The target is a tetratricopeptide repeat protein from Cytophagales, possibly just one domain of it.

Target sequence: MINSLFASLLLTSAVPAAETEAHSPYALPTLRRHFRQAAQDEAASRQFHQLMSQYTAQDAVVLAYKAASEAILAKHTGGLFDKLDRVKAAGRQFEQAVALDPRHPEIRFLRFSVESNLPGFLGASKHVEEDKHLLVQTLLSHPKSGMDAEGFQVVRDYLLRGNHLTDEQAERLRKLPQ

Starting minibinder: DDDDDDENDPLGLGKALKRDAKLDVKNFKKAKKARAEGLSNLTDAEFEWMRALAEFAKEYLKRMQ

The predicted pose of the binder on its target:
Amino acid sequence: MINSLFASLLLTSAVPAAETEAHSPYALPTLRRHFRQAAQDEAASRQFHQLMSQYTAQDAVVLAYKAASEAILAKHTGGLFDKLDRVKAAGRQFEQAVALDPRHPEIRFLRFSVESNLPGFLGASKHVEEDKHLLVQTLLSHPKSGMDAEGFQVVRDYLLRGNHLTDEQAERLRKLPQ
Amino acid sequence: DDDDDDENDPLGLGKALKRDAKLDVKNFKKAKKARAEGLSNLTDAEFEWMRALAEFAKEYLKRMQ
């Protein structure tokens, strides 16, 4: 809930720390917030990229956010060629993340969000329809698909905001319970 | 459907790529003019690099249509 400071504390339940609630910089709610802010703001995109450049472990979802941070930073990289080079690097990083967890819907969502904005002739957007299909099925199966409530809201809102869905798909997604 | 750029390109990546392609073309036109007028400080290699970037950018813009 609200992260206040019992922190305290001594909690899990099992207890607790003397400190406030601990935050991992790579916890999923934190990564989702960074992604949203980076999409909107150059300084945020640089901060997110810097955070992700320090990640050295192998959690598939965190690696997908690292790939996404690379792609978003490309927006602010000077020159068409260097921008495209950074996008290709992000694609290789997405390949690594997908290899570790091939059907994870949040990984596929991040790849979709990058690839769906690229012209098809670049050969860097060959997964758009595949990822969209998986995402729509995941949303329609929520909560049985295993996606958490925040993840569901993020993915649904993204797909509805863009022009990626047929009118029928969009109607079905708008009617889903939270 | 260009009016929905933010809805179809929420990350702004496609817009940024297109903007930089246009700038690469424009910058080479300026470099060509400066060289023809004897005002360029570019080496031959730098000029050819700018030409290559502009040619790539022109193809990018052509395929975007």

All structures and binding effects here are model predictions, not experimental findings.

## Round 1: Both helices and the loop

What does p.Glu7Gln/p.Leu13Ala/p.Leu17Ile/p.Arg63Gln do to the starting binder? These mutations touch the N-terminal loop and both helices. The model cannot place the starting design reliably, so the old residues have no known partners.

The variant ranks worse and is dropped. Its placement is just as uncertain, leaving no contacts to explain why.

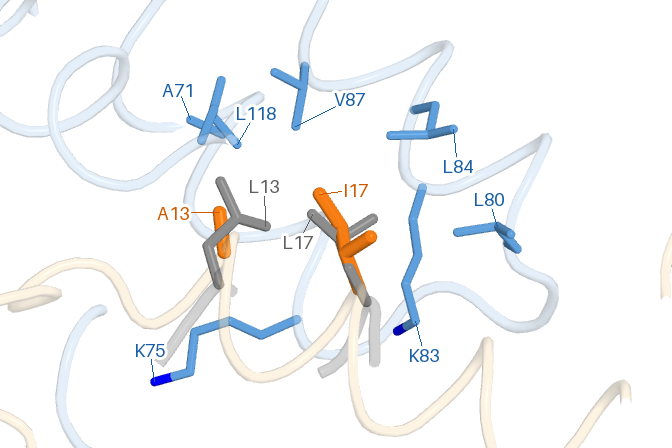
Binder mutations p.Leu13Ala/p.Leu17Ile near target Lys75, Leu80 and Leu84, with old side chains gray, new ones orange and target residues blue. Here and below, any dashes link polar atoms that lie close in one sampled model; the text follows the consensus of the predictions, so the two can differ.

## Round 2: Moving aromatic rings

How does the starting design take p.Asp9Phe/p.Leu11Val/p.Ala57Phe/p.Tyr60Glu? The loop gains a ring, while helix 2 gains one and gives up another.

Predicted affinity decreases, and the start remains the current lead. Neither design docks convincingly, so the cause is unclear.

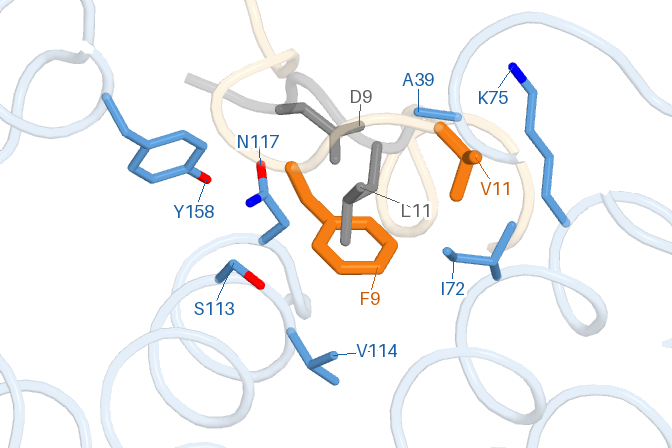
Binder mutations p.Asp9Phe/p.Leu11Val near target Lys75, Val114 and Tyr158.

## Round 3: Bulk in helix 1

What about p.Glu7Asp/p.Leu13Phe/p.Ala16Tyr/p.Asp24Glu, which adds aromatic bulk to helix 1 and changes the length of two acidic side chains?

The result is inferior to the start by the score and is set aside. Again there is no dependable complex to interpret.

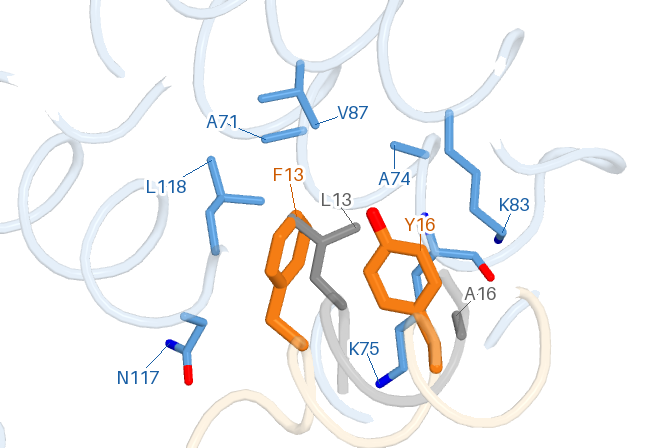
Binder mutations p.Leu13Phe/p.Ala16Tyr near target Lys75, Lys83 and Leu118.

## Round 4: One mutation per helix

What happens with p.Lys30Ala/p.Leu53Gln? It removes a charge from helix 1 and puts an amide in place of a hydrophobic side chain in helix 2, neither old residue having an established contact.

Predicted affinity rises sharply, and this becomes the current lead. The binder now has a defined position. Its Gln53 rests against target Gly79 and Phe81 and hydrogen-bonds to the backbone of Leu80 and Phe81, while its Ala30 makes no lasting contact.

Backbone groups near the start of a helix often lack hydrogen-bond partners, which glutamine can supply and leucine cannot. Gln53 is therefore the likelier contributor, though neither mutation is tested alone.

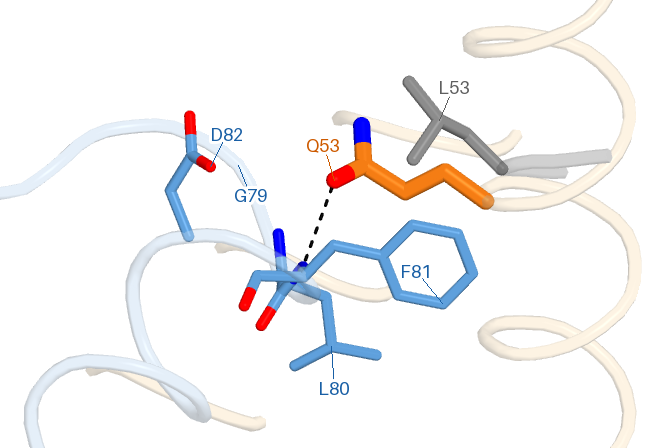
Binder mutation p.Leu53Gln with target Gly79, Leu80 and Phe81.

## Round 5: Proline, tyrosine and more

How does p.Asp4Glu/p.Glu7Pro/p.Gly14Asn/p.Trp49Tyr compare? In the binder's loop, Asp4 has no regular partner and Glu7 grazes target Arg161 and Gly162. Gly14 in helix 1 brushes target Asn117, and Trp49 in helix 2 lies against target Phe81.

This design is predicted to bind better, and all four mutations join the current lead. Pro7 settles against target Arg161, Asn14 skims Asn117 and Pro119, Tyr49 keeps the Phe81 contact, and Glu4 stays free. Proline may stiffen the loop and replacing glycine may steady the helix, but the credit cannot be divided.

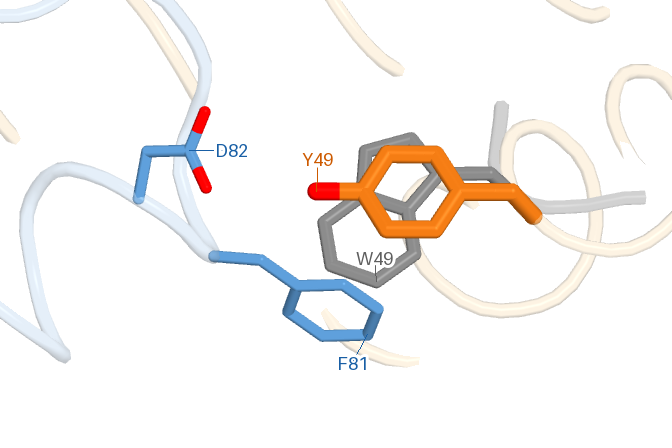
Binder mutation p.Trp49Tyr with target Phe81 and Asp82.

## Round 6: Four hydrophobic positions

What follows from p.Leu11Asn/p.Leu17Ile/p.Phe56Trp/p.Met64Leu? The binder's Leu11 nestles against target Phe35 and Val114, its backbone hydrogen-bonded to Lys75. Leu17 meets target Leu80, Lys83 and Leu84; Phe56 meets Leu80, Phe81 and Leu84; and Met64 covers Pro119.

Predicted affinity falls steeply, so the current lead stays. The model can no longer settle on a binding position. Making one hydrophobic contact polar while reshaping the others probably disturbs too much at once.

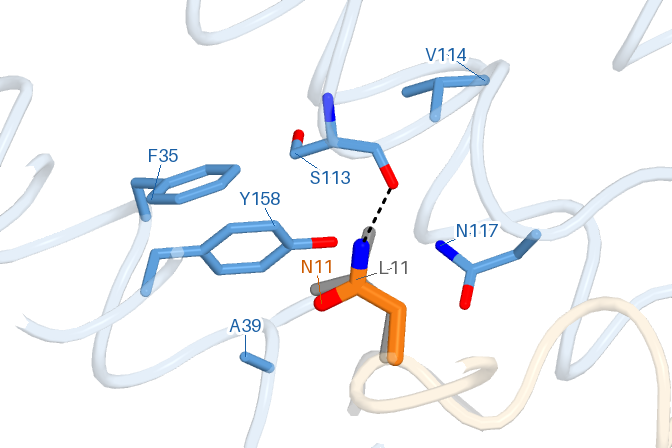
Binder mutation p.Leu11Asn near target Phe35, Val114 and Asn117.

## Round 7: Glutamate and leucine

What is the effect of p.Leu11Glu/p.Ala57Leu? It puts an acid where Leu11 meets target Phe35 and Val114, and enlarges Ala57, which only brushes target Leu80.

The pair ranks far worse and is discarded, with no reliable docking left. Burying a charge among nonpolar groups is costly, though crowding at position 57 could also contribute.

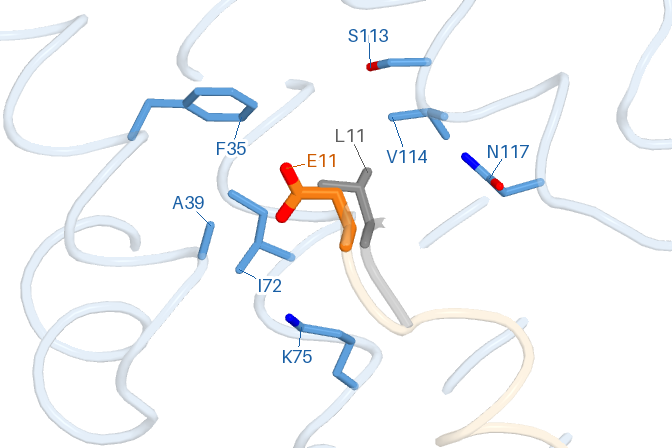
Binder mutation p.Leu11Glu near target Phe35, Lys75 and Val114.

## Round 8: Lysine at 11

What does p.Leu11Lys do alone at that same spot beside target Phe35 and Val114?

Predicted affinity decreases greatly, and leucine stays. The binder's Lys11 keeps the Phe35 contact and the backbone bond to target Lys75, but loses Val114. Its slender chain and charged tip seem a poor substitute for leucine's branched, nonpolar end.

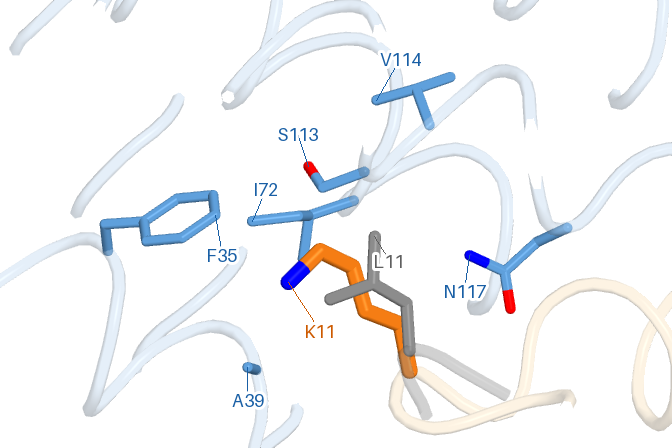
Binder mutation p.Leu11Lys near target Phe35 and Val114.

## Round 9: Threonine at 24

How does p.Asp24Thr fare? In helix 1, the binder's Asp24 hydrogen-bonds to the backbone of target Leu80.

It is predicted to bind much worse and is not kept. Thr24 only grazes Leu80, and the hydrogen bond disappears. The binder's Asp20 also lets go of target Gly79, and its Ala52 of Phe81. Aspartate probably caps the start of this target helix, holding neighboring contacts in place in a way that shorter, neutral threonine cannot.

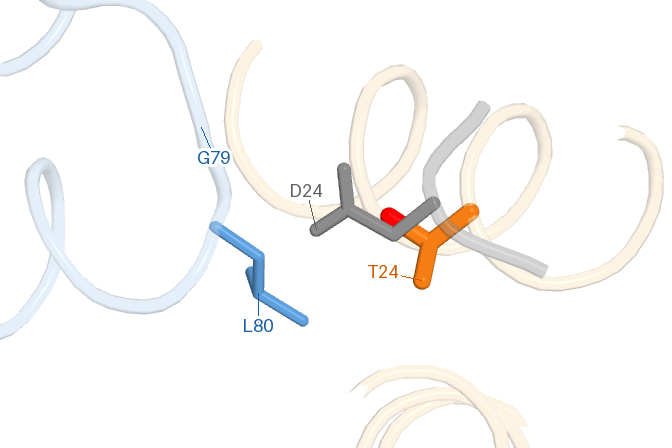
Binder mutation p.Asp24Thr with target Gly79 and Leu80.

## Round 10: Across the interface

Where does p.Leu11Glu/p.Asn14Tyr/p.Asp20Glu/p.Gln53Thr leave the binder? Leu11 contacts target Phe35 and Val114, and Asn14 skims Asn117 and Pro119. Asp20 touches target Gly79 and Lys83, hydrogen-bonding to the former's backbone and forming a salt bridge with the latter. Gln53 bonds to the backbone of target Leu80 and Phe81.

The variant is far inferior by the score, and the current lead holds. No trustworthy complex emerges. A charge at 11 and a shorter side chain at 53 are both plausible causes.

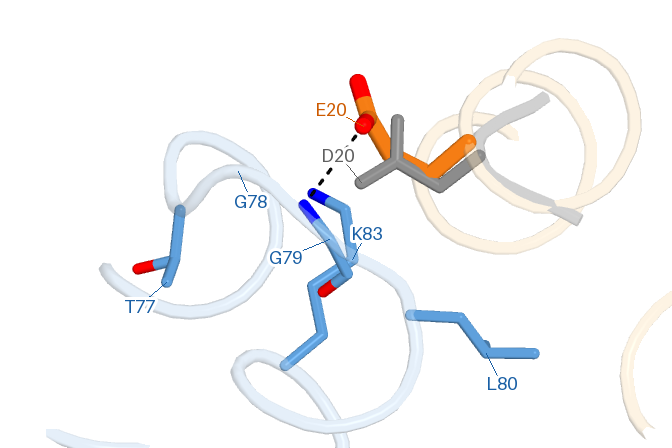
Binder mutation p.Asp20Glu near target Gly79 and Lys83.

## Round 11: Trading polarity

What comes of p.Leu11Ser/p.Asp20Leu? A small polar residue replaces the leucine facing target Phe35 and Val114, and a hydrophobic one replaces the aspartate linked to target Gly79 and Lys83.

Predicted affinity drops a long way, and neither mutation is retained. The binder's placement becomes uncertain. Serine would likely leave the nonpolar site underfilled, but its effect cannot be separated from that of Leu20.

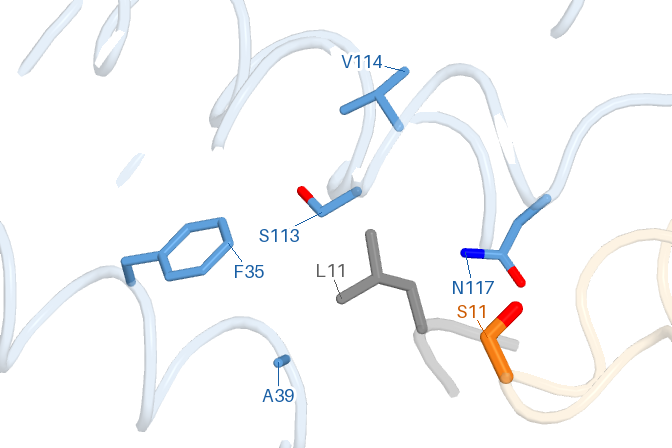
Binder mutation p.Leu11Ser near target Phe35 and Val114.

## Round 12: Aspartate and histidine

How does the binder respond to p.Asn14Asp/p.Tyr49His? Asn14 lightly touches target Asn117 and Pro119, while Tyr49 leans on target Phe81.

It ranks much worse, leaving the current lead unchanged. Asp14 keeps the same light contacts, but His49 hardly reaches Phe81. Although the binder's Asn8 gains contact with target Asn163, Ala52 loses Phe81, and Gln53 loses Gly79 and its bond to Leu80. That pattern points toward the smaller, more polar ring at 49, without clearing Asp14.

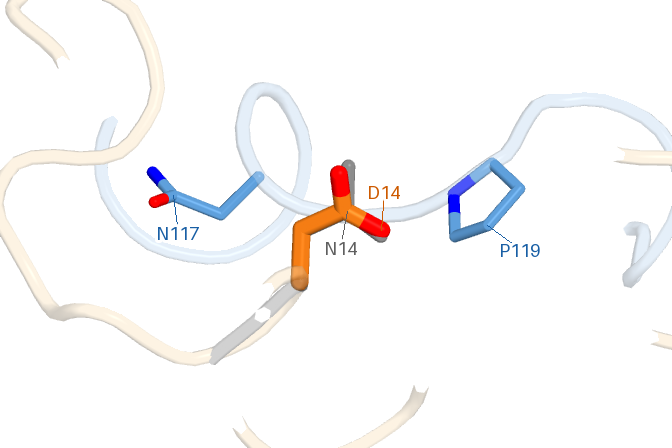
Binder mutation p.Asn14Asp with target Asn117 and Pro119.

## Round 13: Tyrosines, lysine and valine

What does p.Leu11Tyr/p.Ala16Tyr/p.Tyr49Lys/p.Ala57Val bring? Beforehand, Leu11 meets target Phe35 and Val114, Ala16 sits against Lys75, Tyr49 against Phe81, and Ala57 just reaches Leu80.

Predicted affinity decreases, so the set is dropped. The binder shifts on the target. Tyr11 adds contacts with target Ala71, Ile72 and Ser113, hydrogen-bonding to the last, and Val57 meets Leu80 and Phe81. However, Tyr16 only brushes target Lys83, and Lys49 loses its hold.

Elsewhere, the binder's Asp5 gains a salt bridge to target Lys75 and its Asn8 switches from Asn163 to Tyr158, while Pro10 leaves Tyr158 and Leu17 leaves Lys83. The new contacts apparently fail to repay those displaced.

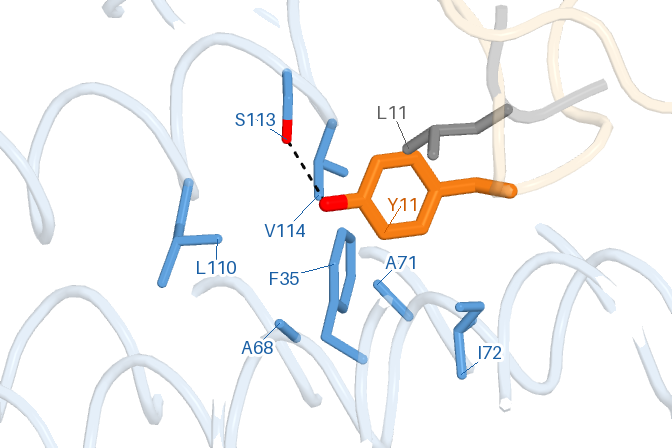
Binder mutation p.Leu11Tyr near target Phe35, Ile72, Ser113 and Val114.

## Round 14: Phenylalanine at 11

How does p.Leu11Phe compare, keeping the side chain beside target Phe35 and Val114 nonpolar but making it aromatic?

It is predicted to bind worse, though by less than the lysine variant, and leucine remains. Phe11 keeps target Val114 and the backbone bond to Lys75, but trades Phe35 for Ala39 and Ile72. The binder's Asn8 also gains a hydrogen bond to target His164. Shape seems to matter here as well as hydrophobicity.

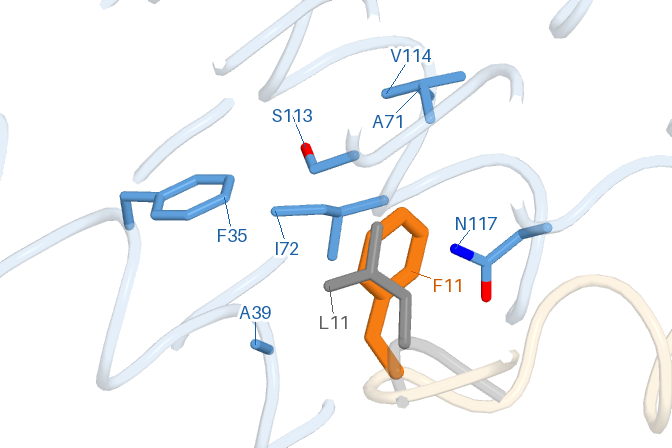
Binder mutation p.Leu11Phe near target Phe35, Ala39, Ile72 and Val114.

## Round 15: Leucine at 49

What happens when p.Tyr49Leu alone replaces the ring lying against target Phe81?

Predicted affinity falls markedly, and tyrosine stays. Leu49 finds no consistent partner. As in round 12, the binder's Ala52 loses Phe81, and Gln53 loses Gly79 and its bond to Leu80. New contacts from Ala16 to target Lys83 and Asp20 to target Leu80 do not compensate. A large aromatic ring probably reaches Phe81 and steadies this part of helix 2 better than leucine, histidine or lysine.

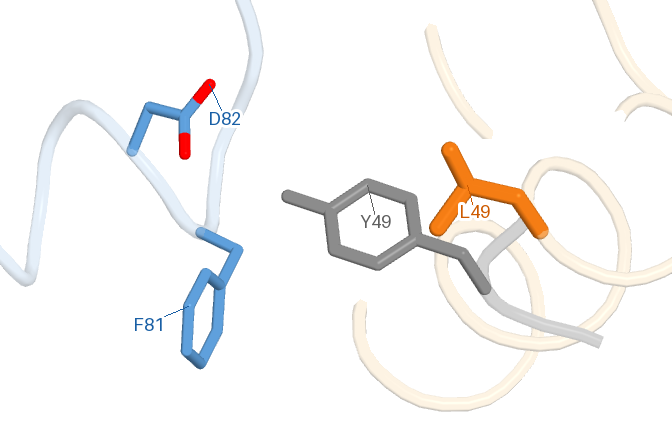
Binder mutation p.Tyr49Leu near target Phe81 and Asp82.

## Round 16: Asparagine at 5

What does p.Asp5Asn do at a loop position with no persistent partner on the target?

Predicted affinity is essentially unchanged, and the current lead is kept. Asn5 is equally unattached, which probably explains why the lost charge matters so little.

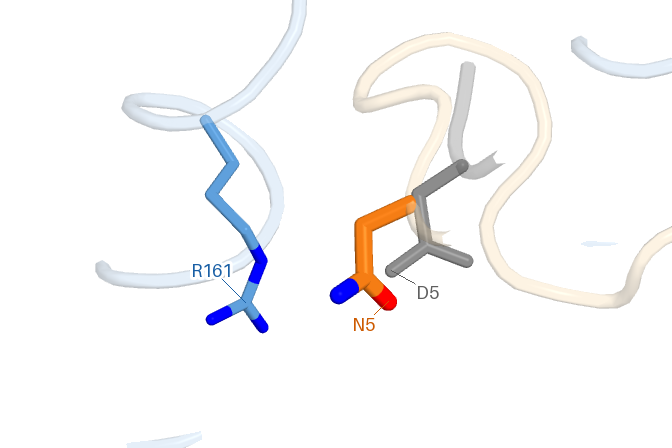
Binder mutation p.Asp5Asn near target Arg161.

## Round 17: Alanine at 20

What is the result of p.Asp20Ala? The binder's Asp20 lies against target Gly79 and Lys83, with a hydrogen bond to the Gly79 backbone and a salt bridge to Lys83.

Predicted affinity increases, making this the current lead. Ala20 gives up both polar interactions but still rests on Lys83. Meanwhile, the binder's Leu11 gains target Ser113 and its Leu13 gains target Asn117.

Aspartate's bonds may not have repaid the cost of shedding water, and small, helix-friendly alanine may let helix 1 seat more closely. That would fit the glutamate and leucine variants too, although both carried other mutations.

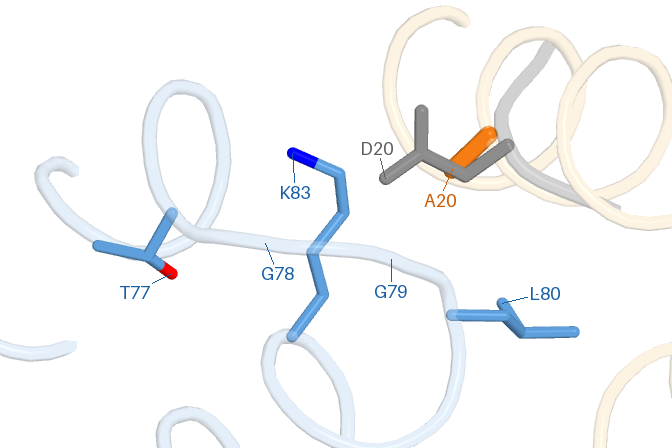
Binder mutation p.Asp20Ala with target Gly79 and Lys83.

## Round 18: Enlarging two alanines

How does p.Ala21Leu/p.Ala57Tyr fare? These binder alanines, one on each helix, both make glancing contact with target Leu80.

The variant ranks far worse and is discarded. The model no longer docks it with any certainty. The larger side chains may crowd Leu80 or push the binder's helices apart, and either mutation could be responsible.

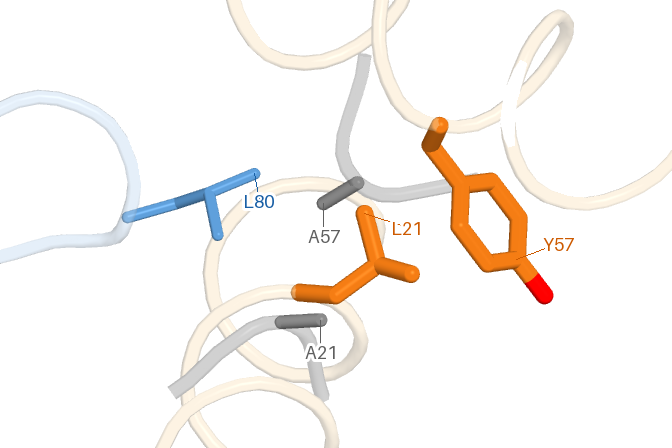
Binder mutations p.Ala21Leu/p.Ala57Tyr near target Leu80.

## What this target wants

The best design overall comes from round 17 and carries p.Asp4Glu/p.Glu7Pro/p.Gly14Asn/p.Asp20Ala/p.Lys30Ala/p.Trp49Tyr/p.Leu53Gln. It ranks far better than the start, and its interface is modelled with confidence.

Final sequence: DDDEDDPNDPLGLNKALKRAAKLDVKNFKAAKKARAEGLSNLTDAEFEYMRAQAEFAKEYLKRMQ

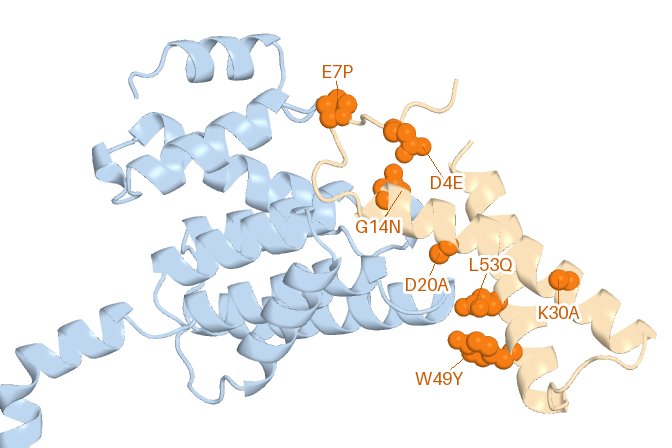
The final complex, with the target pale blue, the binder pale orange and side chains that differ from the start as orange spheres.

The predictions favor a binder that surrounds target Leu80 and Phe81 with both hydrogen bonds and hydrophobic contacts. The binder's Asp24 and Gln53 bond to the target backbone there, while Leu17, Ala52 and Phe56 supply nonpolar surface. Position 49 appears to need a large aromatic ring, and the final Tyr49 both contacts target Phe81 and hydrogen-bonds to Asp82.

A second anchor is the binder's Leu11, set among target Phe35, Ser113, Val114 and Asn117, where no replacement tested does as well. Nearby, Asn8 bonds to the backbone of target Asn163, Pro10 meets Tyr158, and Leu13 meets Asn117 and Leu118. At the end of helix 2, Tyr60, Arg63 and Met64 cover the target patch around Pro119 and Phe121, though none is tested alone.

The predictions prefer alanine to aspartate at binder position 20, despite the lost salt bridge. They argue against charge or aromatic bulk at 11, threonine at 24 and leucine at 49. More tentatively, since those mutations come only in combinations, they favor keeping positions 16, 21 and 57 small.